# Mutating a nanobody against a cytoplasmic protein from Gammaproteobacteria

Target, a cytoplasmic protein from Gammaproteobacteria: MSWTLEDLQALIDSRRGWEVDSVDSGTLIINNSEDSLIAYLTVSEQQIVVESILFPEQNVHDVDALNREILQTHKLIPLTNIGVNRVDEVNYYVAYGALSSQAKDKSIIIEIATLFRNAETFIDMYNHHLAY

Starting nanobody, numbered sequentially along the chain: QVQLQESGGGLVQAGGSLRLSCAASGTKIRYLAFGWYRQAPGKERELVAGIYAYDVTKYADSVKSRFTISRDNAKNTVYLQMNSLKPEDTAVYYCAAVYFLRNEWAYWGQGTQVTVSS

A model of the two together, with the target as the first chain:
Amino acid sequence: MSWTLEDLQALIDSRRGWEVDSVDSGTLIINNSEDSLIAYLTVSEQQIVVESILFPEQNVHDVDALNREILQTHKLIPLTNIGVNRVDEVNYYVAYGALSSQAKDKSIIIEIATLFRNAETFIDMYNHHLAY
Amino acid sequence: QVQLQESGGGLVQAGGSLRLSCAASGTKIRYLAFGWYRQAPGKERELVAGIYAYDVTKYADSVKSRFTISRDNAKNTVYLQMNSLKPEDTAVYYCAAVYFLRNEWAYWGQGTQVTVSS
Repeated sequence: MSWTLEDLQALIDSRRGWEVDSVDSGTLIINNSEDSLIAYLTVSEQQIVVESILFPEQNVHDVDALNREILQTHKLIPLTNIGVNRVDEVNYYVAYGALSSQAKDKSIIIEIATLFRNAETFIDMYNHHLAY
Repeated sequence: QVQLQESGGGLVQAGGSLRLSCAASGTKIRYLAFGWYRQAPGKERELVAGIYAYDVTKYADSVKSRFTISRDNAKNTVYLQMNSLKPEDTAVYYCAAVYFLRNEWAYWGQGTQVTVSS
């Protein structure tokens, strides 16, 4: 079966520690009460994607050096990946996970919980590339 | 649904200041990127200032150092402080917003007129 956004909201709302806000066009916003992190969950015919923003590209000393290190190392952290998203003309590094739209409910919950934990891990791992 | 309401426009003398407000409802502004656009008569709408996640800001070259974009999450409002105004700043100013991780502005206010007299 493929998940609808409404069914995903009901599943996620049933979990303690998370506050879910529905948005207008197929996105759920999940607030983690423990650490104030936000995840954005989207669903399509083929997949469920959950994403969290790590840091803006403008805070990175040497983008090429960071990108090389990310490509070599992010796979060592299970269930979560790193990519770059663009908002208008601003690039952000994001932690994300992708599941089949037919994933079991338990797998969806594990992926979200793991994303929040791994986002902190990634920020720590790459902090030496960041500047203010 | 997300709604944006601009205020704070008006008539001001060159060299003066105005502060525009964009009050949001139907969501929390912490989830969104915001842009201030302006459109003068006969011209295309242009981005003046943007505010993004982690308070990353961008400005058009023509307004750098004179304009400041900011937000107040508690009031659910985004601001544009406009200092050292020039007649060429005369335009209708629009607030635009988009949820983070989307790539096209989705929500627009009705606009507020700013007129700078010489």

All structures and all effects of mutations described here were predicted by computer, and none was measured.

## Trial 1: Tyr52 to Arg and Ala53 to Pro

Computationally, the binder carrying Tyr52 to Arg and Ala53 to Pro bound far less favorably than the starting design, which remained the template, the best design so far. In CDR2, Tyr52 had rested against the target's Val87, Asp88, Val90 and Tyr92 and hydrogen-bonded to Asp88. Ala53 had touched the target's Tyr92 and formed a backbone hydrogen bond with it. The mutant could not be placed reliably, and either mutation might have been responsible.

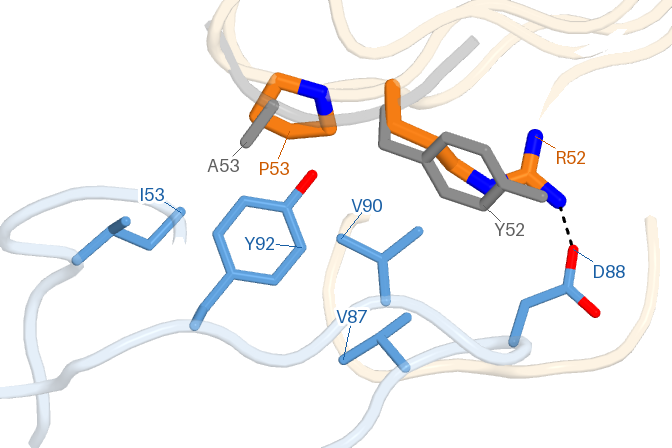
Tyr52 to Arg and Ala53 to Pro near target Ile53, Val87, Asp88, Val90 and Tyr92, with old side chains gray, new ones orange and target residues blue. Dashes in these pictures mark polar contacts in a single prediction; the text goes by what most predictions agree on, which may be fewer bonds.

## Trial 2: Tyr31 to Ile

Introducing Tyr31 to Ile sharply lowered the predicted affinity, and the template was kept. This CDR1 tyrosine had hydrogen-bonded to the target's Asp21 and Asn31 while lying against Asp21, Ile29 and Ile38. The mutant's position on the target was uncertain, but the shorter isoleucine probably could not cover the same surface.

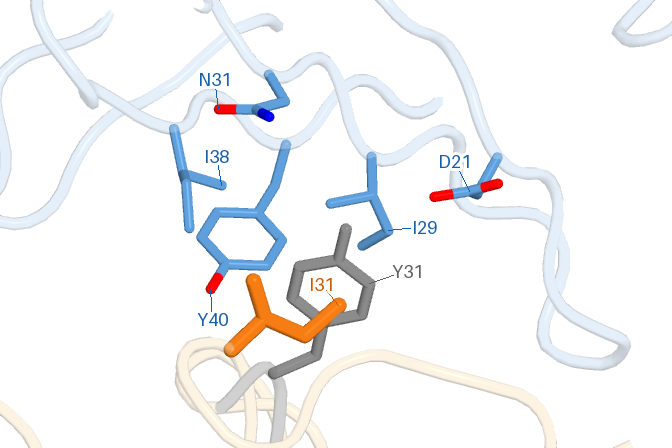
Tyr31 to Ile beside target Asp21, Ile29, Asn31, Ile38 and Tyr40.

## Trial 3: Tyr52 to Ala and Tyr54 to Ile

Tyr52 to Ala with Tyr54 to Ile gave a worse predicted binder, and the pair was dropped. Alanine removed the ring that had met the target's Val87, Asp88, Val90 and Tyr92. Tyr54, also in CDR2, had lain along target residues Ile53 to Pro56, hydrogen-bonding to the backbone of Ile53 and Leu54. No dependable binding geometry emerged, and this trial alone could not separate the mutations.

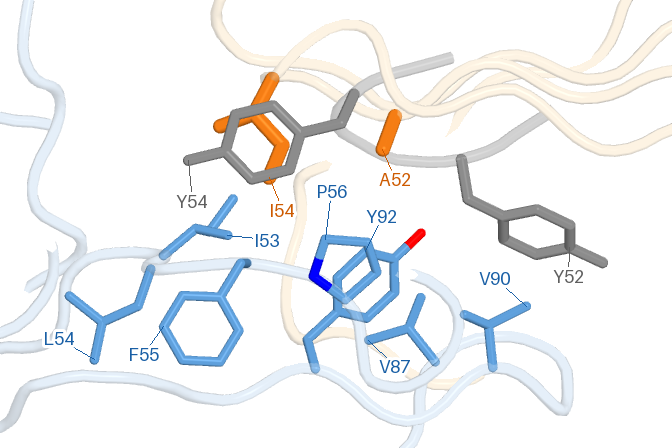
Tyr52 to Ala and Tyr54 to Ile near target Ile53, Leu54, Phe55, Pro56, Val87, Val90 and Tyr92.

## Trial 4: Tyr31 to Leu

The binder carrying Tyr31 to Leu was computed to bind much less favorably than the template, which stayed in place. The model could not settle on a placement. Like isoleucine, leucine is hydrophobic enough for the target's Ile29 and Ile38, so hydrophobicity alone seemed insufficient here.

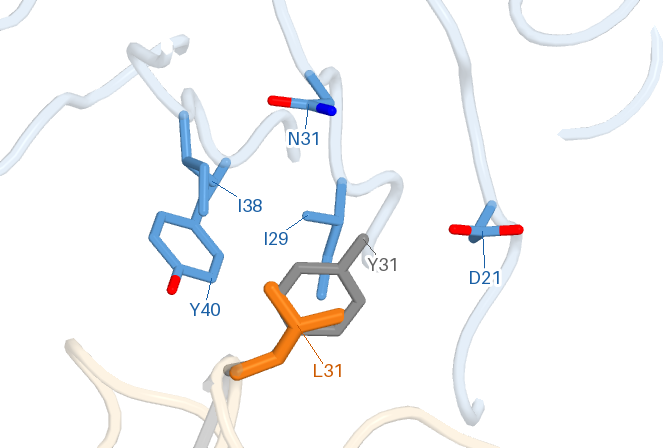
Tyr31 to Leu with target Asp21, Ile29, Asn31, Ile38 and Tyr40.

## Trial 5: Arg30 to Tyr and Tyr107 to Val

Introducing Arg30 to Tyr and Tyr107 to Val greatly reduced the predicted affinity, and neither was retained. Arg30 in CDR1 had hydrogen-bonded to the target's Asn31, whereas Tyr107 in CDR3 had only grazed the target's Asp24. Losing the long, flexible arginine donor was a plausible cause, but the mutations were not separated and the mutant's orientation was unresolved.

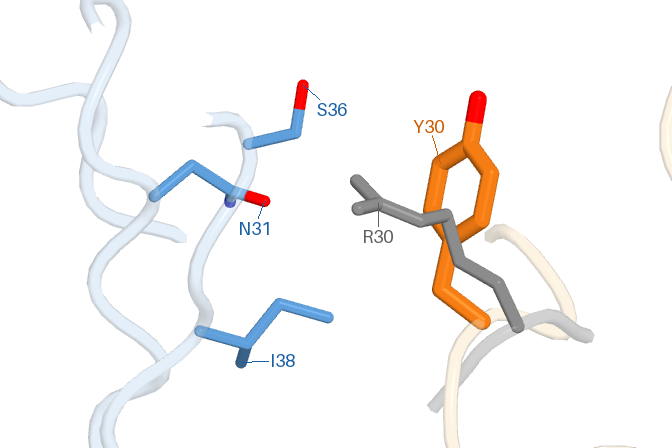
Arg30 to Tyr near target Asn31, Ser36 and Ile38, with the variant overlaid on the template's pose.

## Trial 6: Tyr52 to Arg

Tyr52 to Arg by itself made a far worse predicted binder, with no trustworthy placement, and was discarded. Arginine might seem a natural partner for the target's Asp88, but the tyrosine had also covered Val87, Val90 and Tyr92. A flexible, charged chain probably suited that largely nonpolar patch less well than a ring. The loss in trial 1 therefore did not require Pro53.

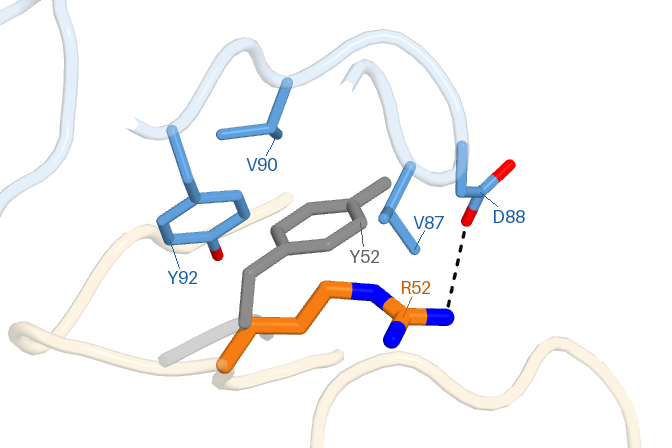
Tyr52 to Arg beside target Val87, Asp88, Val90 and Tyr92.

## Trial 7: Ala33 to Pro and Asn103 to Gly

In the model, the binder carrying Ala33 to Pro and Asn103 to Gly bound far less favorably, so the template stood. Ala33 in CDR1 had only brushed the target's Val87, as Asn103 in CDR3 had brushed Arg86. Such light contacts did not explain the result, and the mutant was not reliably positioned. Proline restricts a backbone and glycine loosens it, so loop shape may have changed.

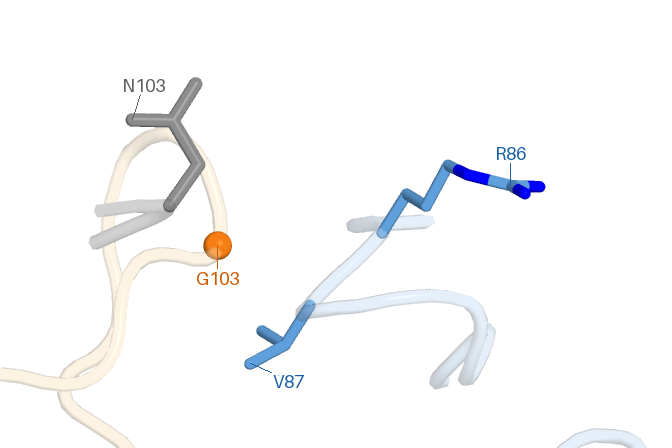
Asn103 to Gly near target Arg86 and Val87.

## Trial 8: Tyr52 to Arg and Tyr107 to Glu

Introducing Tyr52 to Arg with Tyr107 to Glu cut the predicted affinity steeply, and both were set aside. The binding geometry was again uncertain. Glutamate put a negative charge at a position that had been near the target's acidic Asp24, but its effect could not be judged, because Arg52 alone had already caused a large loss.

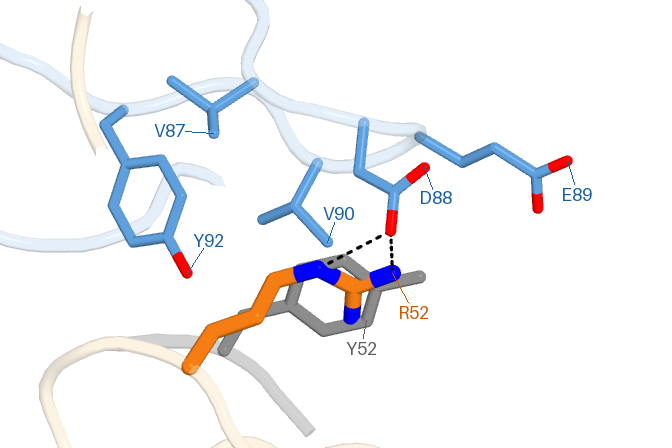
Tyr52 to Arg with target Val87, Asp88, Glu89, Val90 and Tyr92.

## Trial 9: Tyr31 to Gln and Tyr52 to Pro

Tyr31 to Gln with Tyr52 to Pro yielded a much worse predicted binder, and the template was unchanged. The pair removed both the CDR1 ring against the target's Ile29 and Ile38 and the CDR2 ring against Val87 and Val90. Glutamine can form hydrogen bonds, but neither replacement offers a broad aromatic face. No firm placement was found, and the individual costs remained unknown.

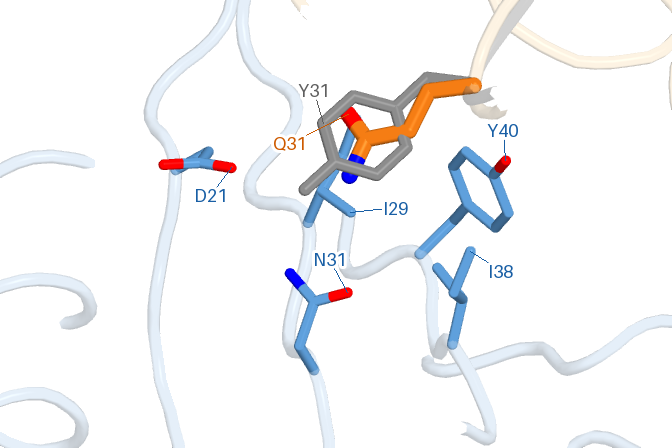
Tyr31 to Gln near target Asp21, Ile29, Asn31, Ile38 and Tyr40, with the variant superimposed on the template's pose.

## Trial 10: Tyr31 to Met

Computationally, the binder carrying Tyr31 to Met bound far less favorably than the template and was not kept. Methionine is long and adaptable, yet it too left the complex poorly defined. The target surface around Asp21, Ile29, Asn31 and Ile38 appeared to favor tyrosine's flat ring and polar tip.

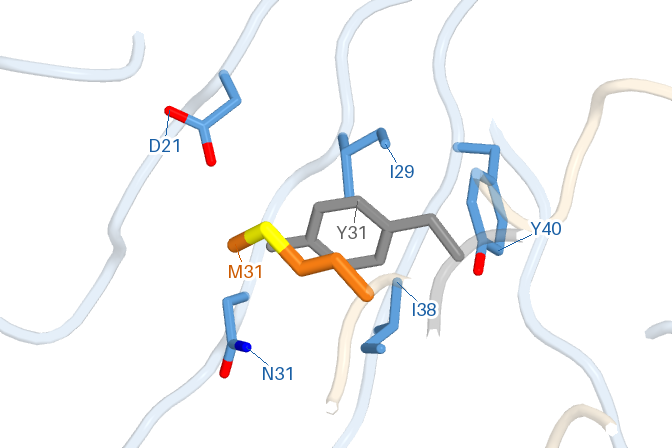
Tyr31 to Met beside target Asp21, Ile29, Asn31, Ile38 and Tyr40.

## Trial 11: Tyr54 to Ile

Introducing Tyr54 to Ile alone raised the predicted affinity, and this design became the template. Isoleucine stayed against the target's Phe55 and Pro56 but gave up the tyrosine's contacts with Ile53 and Leu54, including the hydrogen bonds to their backbone. The binder's Lys58 also lost its salt bridge to the target's Glu89.

These losses did not explain the gain, although they suggested that nonpolar contact was enough at position 54. The result also pointed to Ala52 as the likely liability in trial 3.

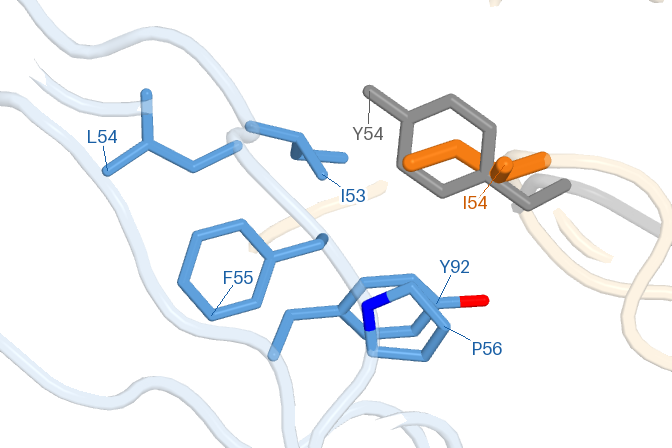
Tyr54 to Ile near target Ile53, Leu54, Phe55, Pro56 and Tyr92.

## Trial 12: Tyr99 to Ile and Arg102 to Tyr

Tyr99 to Ile with Arg102 to Tyr gave a better predicted binder, and both CDR3 mutations joined Ile54 in the template. Tyr99 had touched the target's Val23 and Ile29, whereas Ile99 met Val23, Thr27 and Tyr40. Tyr102 preserved the arginine's hydrogen bond to the target's Thr27. Elsewhere, the binder's Val2 backbone and Tyr107 gained hydrogen bonds to the target's Asp24, with Tyr107 also resting against it.

The compact, branched side chain may have let the loop sit more snugly, but neither mutation was tested alone.

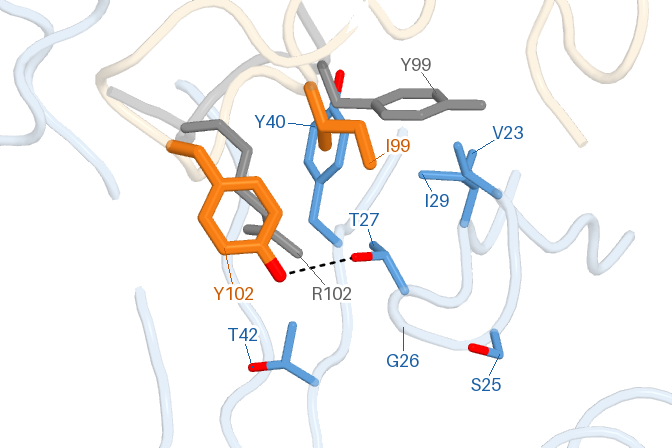
Tyr99 to Ile and Arg102 to Tyr with target Val23, Ser25, Gly26, Thr27, Ile29, Tyr40 and Thr42.

## Trial 13: Val98 to Lys and Phe100 to Pro

The binder carrying Val98 to Lys and Phe100 to Pro was computed to bind more favorably, and it became the template. In CDR3, Val98 had scarcely reached the target's Val87, while the longer, positive Lys98 formed a salt bridge with Asp88. Phe100 had contacted the target's Tyr40, Ile53 and Val87, of which Pro100 kept only Tyr40.

Other contacts shifted too. The binder's Thr27 gained a hydrogen bond to the target's Asp21, while Lys28 lost its salt bridge and Tyr31 its hydrogen bond to that residue. Arg30 gained a hydrogen bond to the backbone of target Ser36, and Val2 exchanged its bond to target Asp24 for contact with Val23. Charge pairing and a stiffer loop could each have helped, so the credit belonged to the pair.

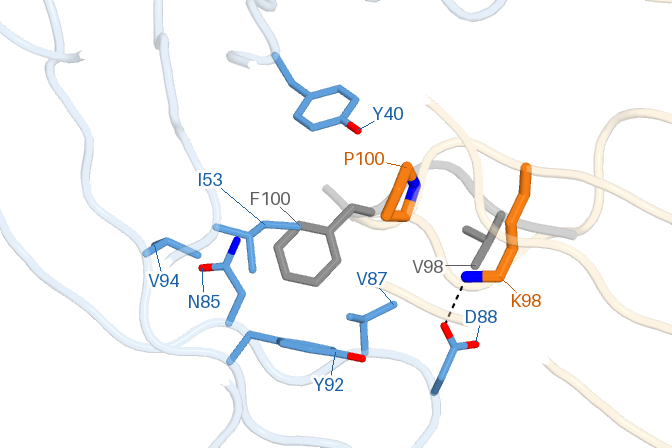
Val98 to Lys and Phe100 to Pro near target Tyr40, Ile53, Asn85, Val87, Asp88, Tyr92 and Val94.

## Trial 14: Tyr52 to Trp

Introducing Tyr52 to Trp left the predicted affinity about the same, so tyrosine stayed. In this template Tyr52 simply leaned on the target's Asp88. Tryptophan kept that contact and added a hydrogen bond to it. The binder's Val56 gained contact with target Val90, but Lys58 lost its hydrogen bond to the Asp88 backbone and Asn103 left target Val87. Another aromatic ring thus seemed acceptable, with gains and losses perhaps cancelling.

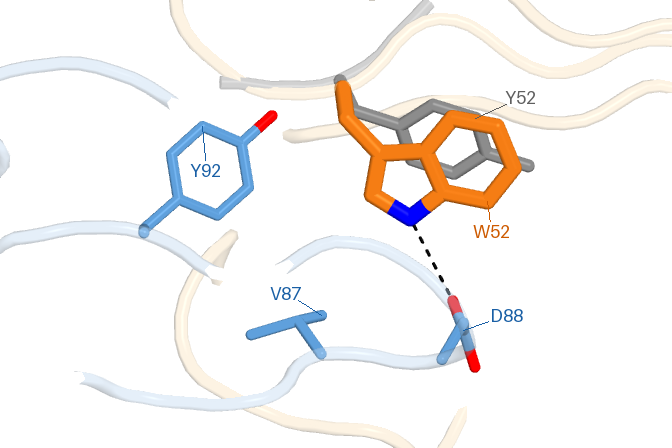
Tyr52 to Trp beside target Val87, Asp88 and Tyr92.

## Trial 15: Tyr52 to Trp and Ala106 to Leu

Tyr52 to Trp with Ala106 to Leu brought essentially no change in predicted binding, and neither was adopted. Trp52 hydrogen-bonded to the target's Asp88 and touched Tyr92 as well. Ala106 in CDR3 had made no lasting target contact, whereas Leu106 reached Ser25. The binder's Val56 and Leu101 picked up target Val90 and Asn85, respectively, while Asn103 lost Val87. A small polar serine probably offered leucine little nonpolar surface to bury.

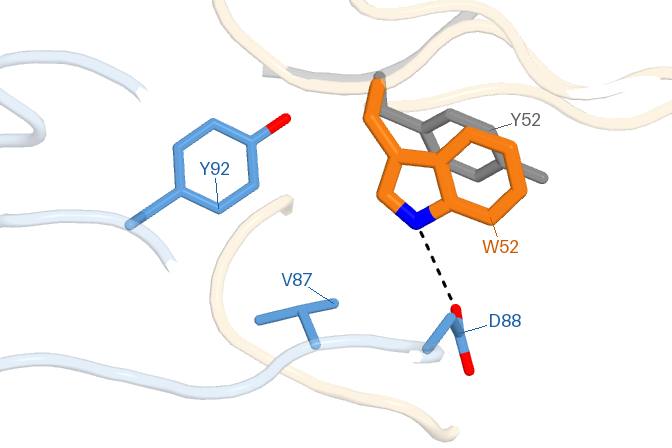
Tyr52 to Trp with target Val87, Asp88 and Tyr92.

## Trial 16: Gly26 to Tyr

In the model, the binder carrying Gly26 to Tyr bound comparably to the template, which was retained. This CDR1 glycine had only skimmed the target's Asp21, and the tyrosine found no persistent partner. The binder's neighboring Thr27 lost its hydrogen bond to Asp21 without an evident net cost. The position apparently had room for a ring but little use for one.

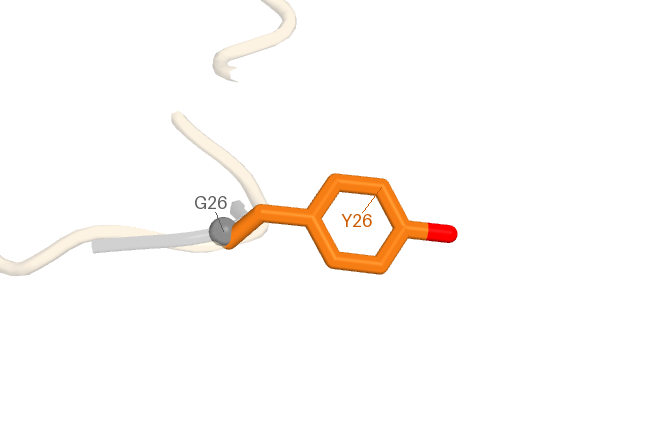
Gly26 to Tyr, with no target residue near enough to be drawn.

## Trial 17: Tyr31 to Ile

Introducing Tyr31 to Ile into the current template greatly lowered the predicted affinity, and tyrosine was kept. Isoleucine preserved contact with the target's Asp21 and Ile29 and a backbone hydrogen bond to Tyr40, but no longer reached Asn31 or Ile38. The binder's Val2 lost target Val23 and Thr27 lost its bond to Asp21, although Ile54 gained target Tyr92.

Tyr31 no longer hydrogen-bonded to Asp21 or Asn31 in this template, so its value probably lay mainly in the ring's shape and coverage.

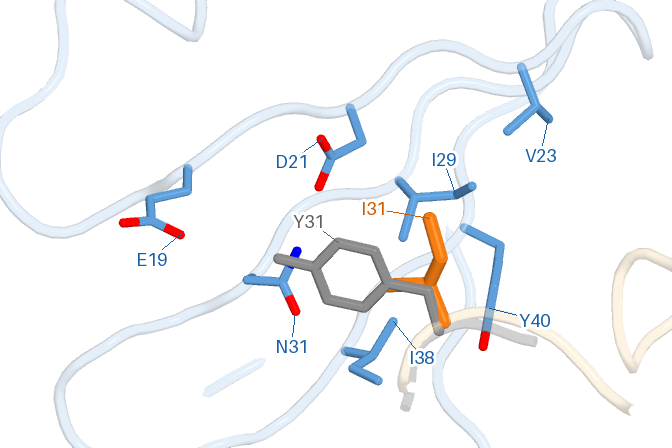
Tyr31 to Ile near target Glu19, Asp21, Val23, Ile29, Asn31, Ile38 and Tyr40.

## Trial 18: Tyr52 to Trp and Ile54 to Trp

Tyr52 to Trp with Ile54 to Trp made little difference to predicted binding, and the template stood. Trp52 again hydrogen-bonded to the target's Asp88. Ile54 had been touching the target's Ile53 and Pro56, whereas Trp54 lay along Leu54, Phe55 and Pro56 and hydrogen-bonded to the Leu54 backbone. The binder's Val56 traded target Tyr92 for Val90, and Asn103 lost Val87. As with Tyr54, a large ring and a bond to the target backbone showed no advantage over isoleucine.

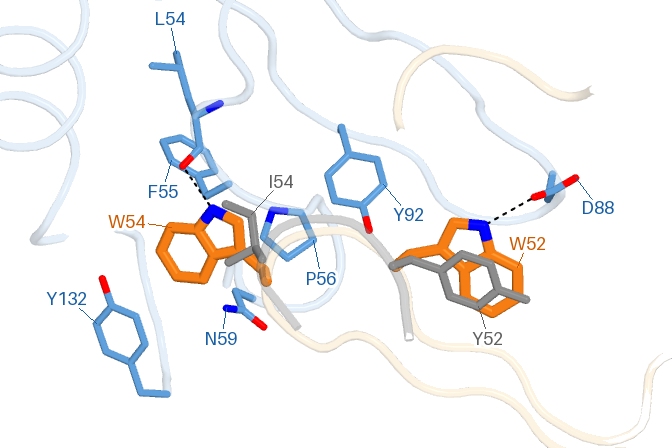
Tyr52 to Trp and Ile54 to Trp with target Leu54, Phe55, Pro56, Asn59, Asp88, Tyr92 and Tyr132.

## The final design

The best design was that of trial 13, which carried Tyr54 to Ile, Val98 to Lys, Tyr99 to Ile, Phe100 to Pro and Arg102 to Tyr. It was predicted to bind far better than the starting nanobody, with a confidently modelled interface.

Final sequence: QVQLQESGGGLVQAGGSLRLSCAASGTKIRYLAFGWYRQAPGKERELVAGIYAIDVTKYADSVKSRFTISRDNAKNTVYLQMNSLKPEDTAVYYCAAKIPLYNEWAYWGQGTQVTVSS

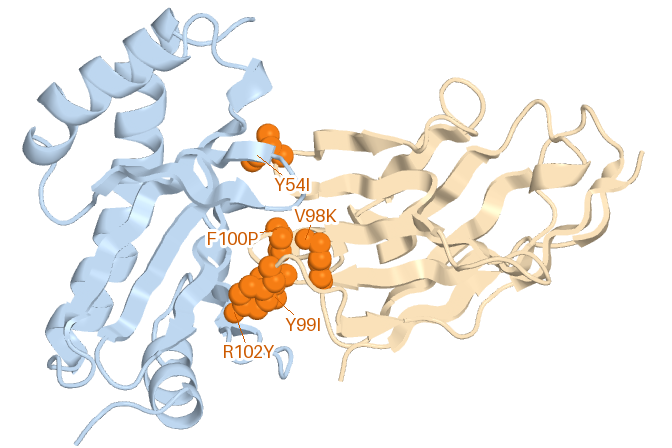
The whole final complex, with the target pale blue, the binder pale orange and the side chains that differ from the start as orange spheres.

## What the predictions favored against this target

In CDR1, the predictions favored tyrosine at position 31, spread across the target's Asp21, Ile29, Asn31 and Ile38. Beside it, Arg30 donated hydrogen bonds to the target's Asn31 and Ser36 backbone, and Lys28 paired with Glu19.

In CDR2, they favored an aromatic residue at position 52, tyrosine or tryptophan, against the target's Asp88. Ala53 held a backbone hydrogen bond to the target's Tyr92, and a compact hydrophobic isoleucine sufficed at position 54 near the target's Pro56.

In CDR3, they favored a positive Lys98 opposite the target's Asp88 together with Pro100 against Tyr40. They likewise favored Ile99 among the target's Val23, Thr27, Ile29 and Tyr40 together with Tyr102 hydrogen-bonding to Thr27. Each pair was supported only as a unit.

The predictions argued against isoleucine, leucine or methionine at binder position 31 and against arginine, and probably alanine, at 52. Tyr30 with Val107, Gln31 with Pro52, and Pro33 with Gly103 were disfavored as combinations. Extra bulk at positions 26, 52, 54 and 106 brought no predicted gain, even where it added contacts.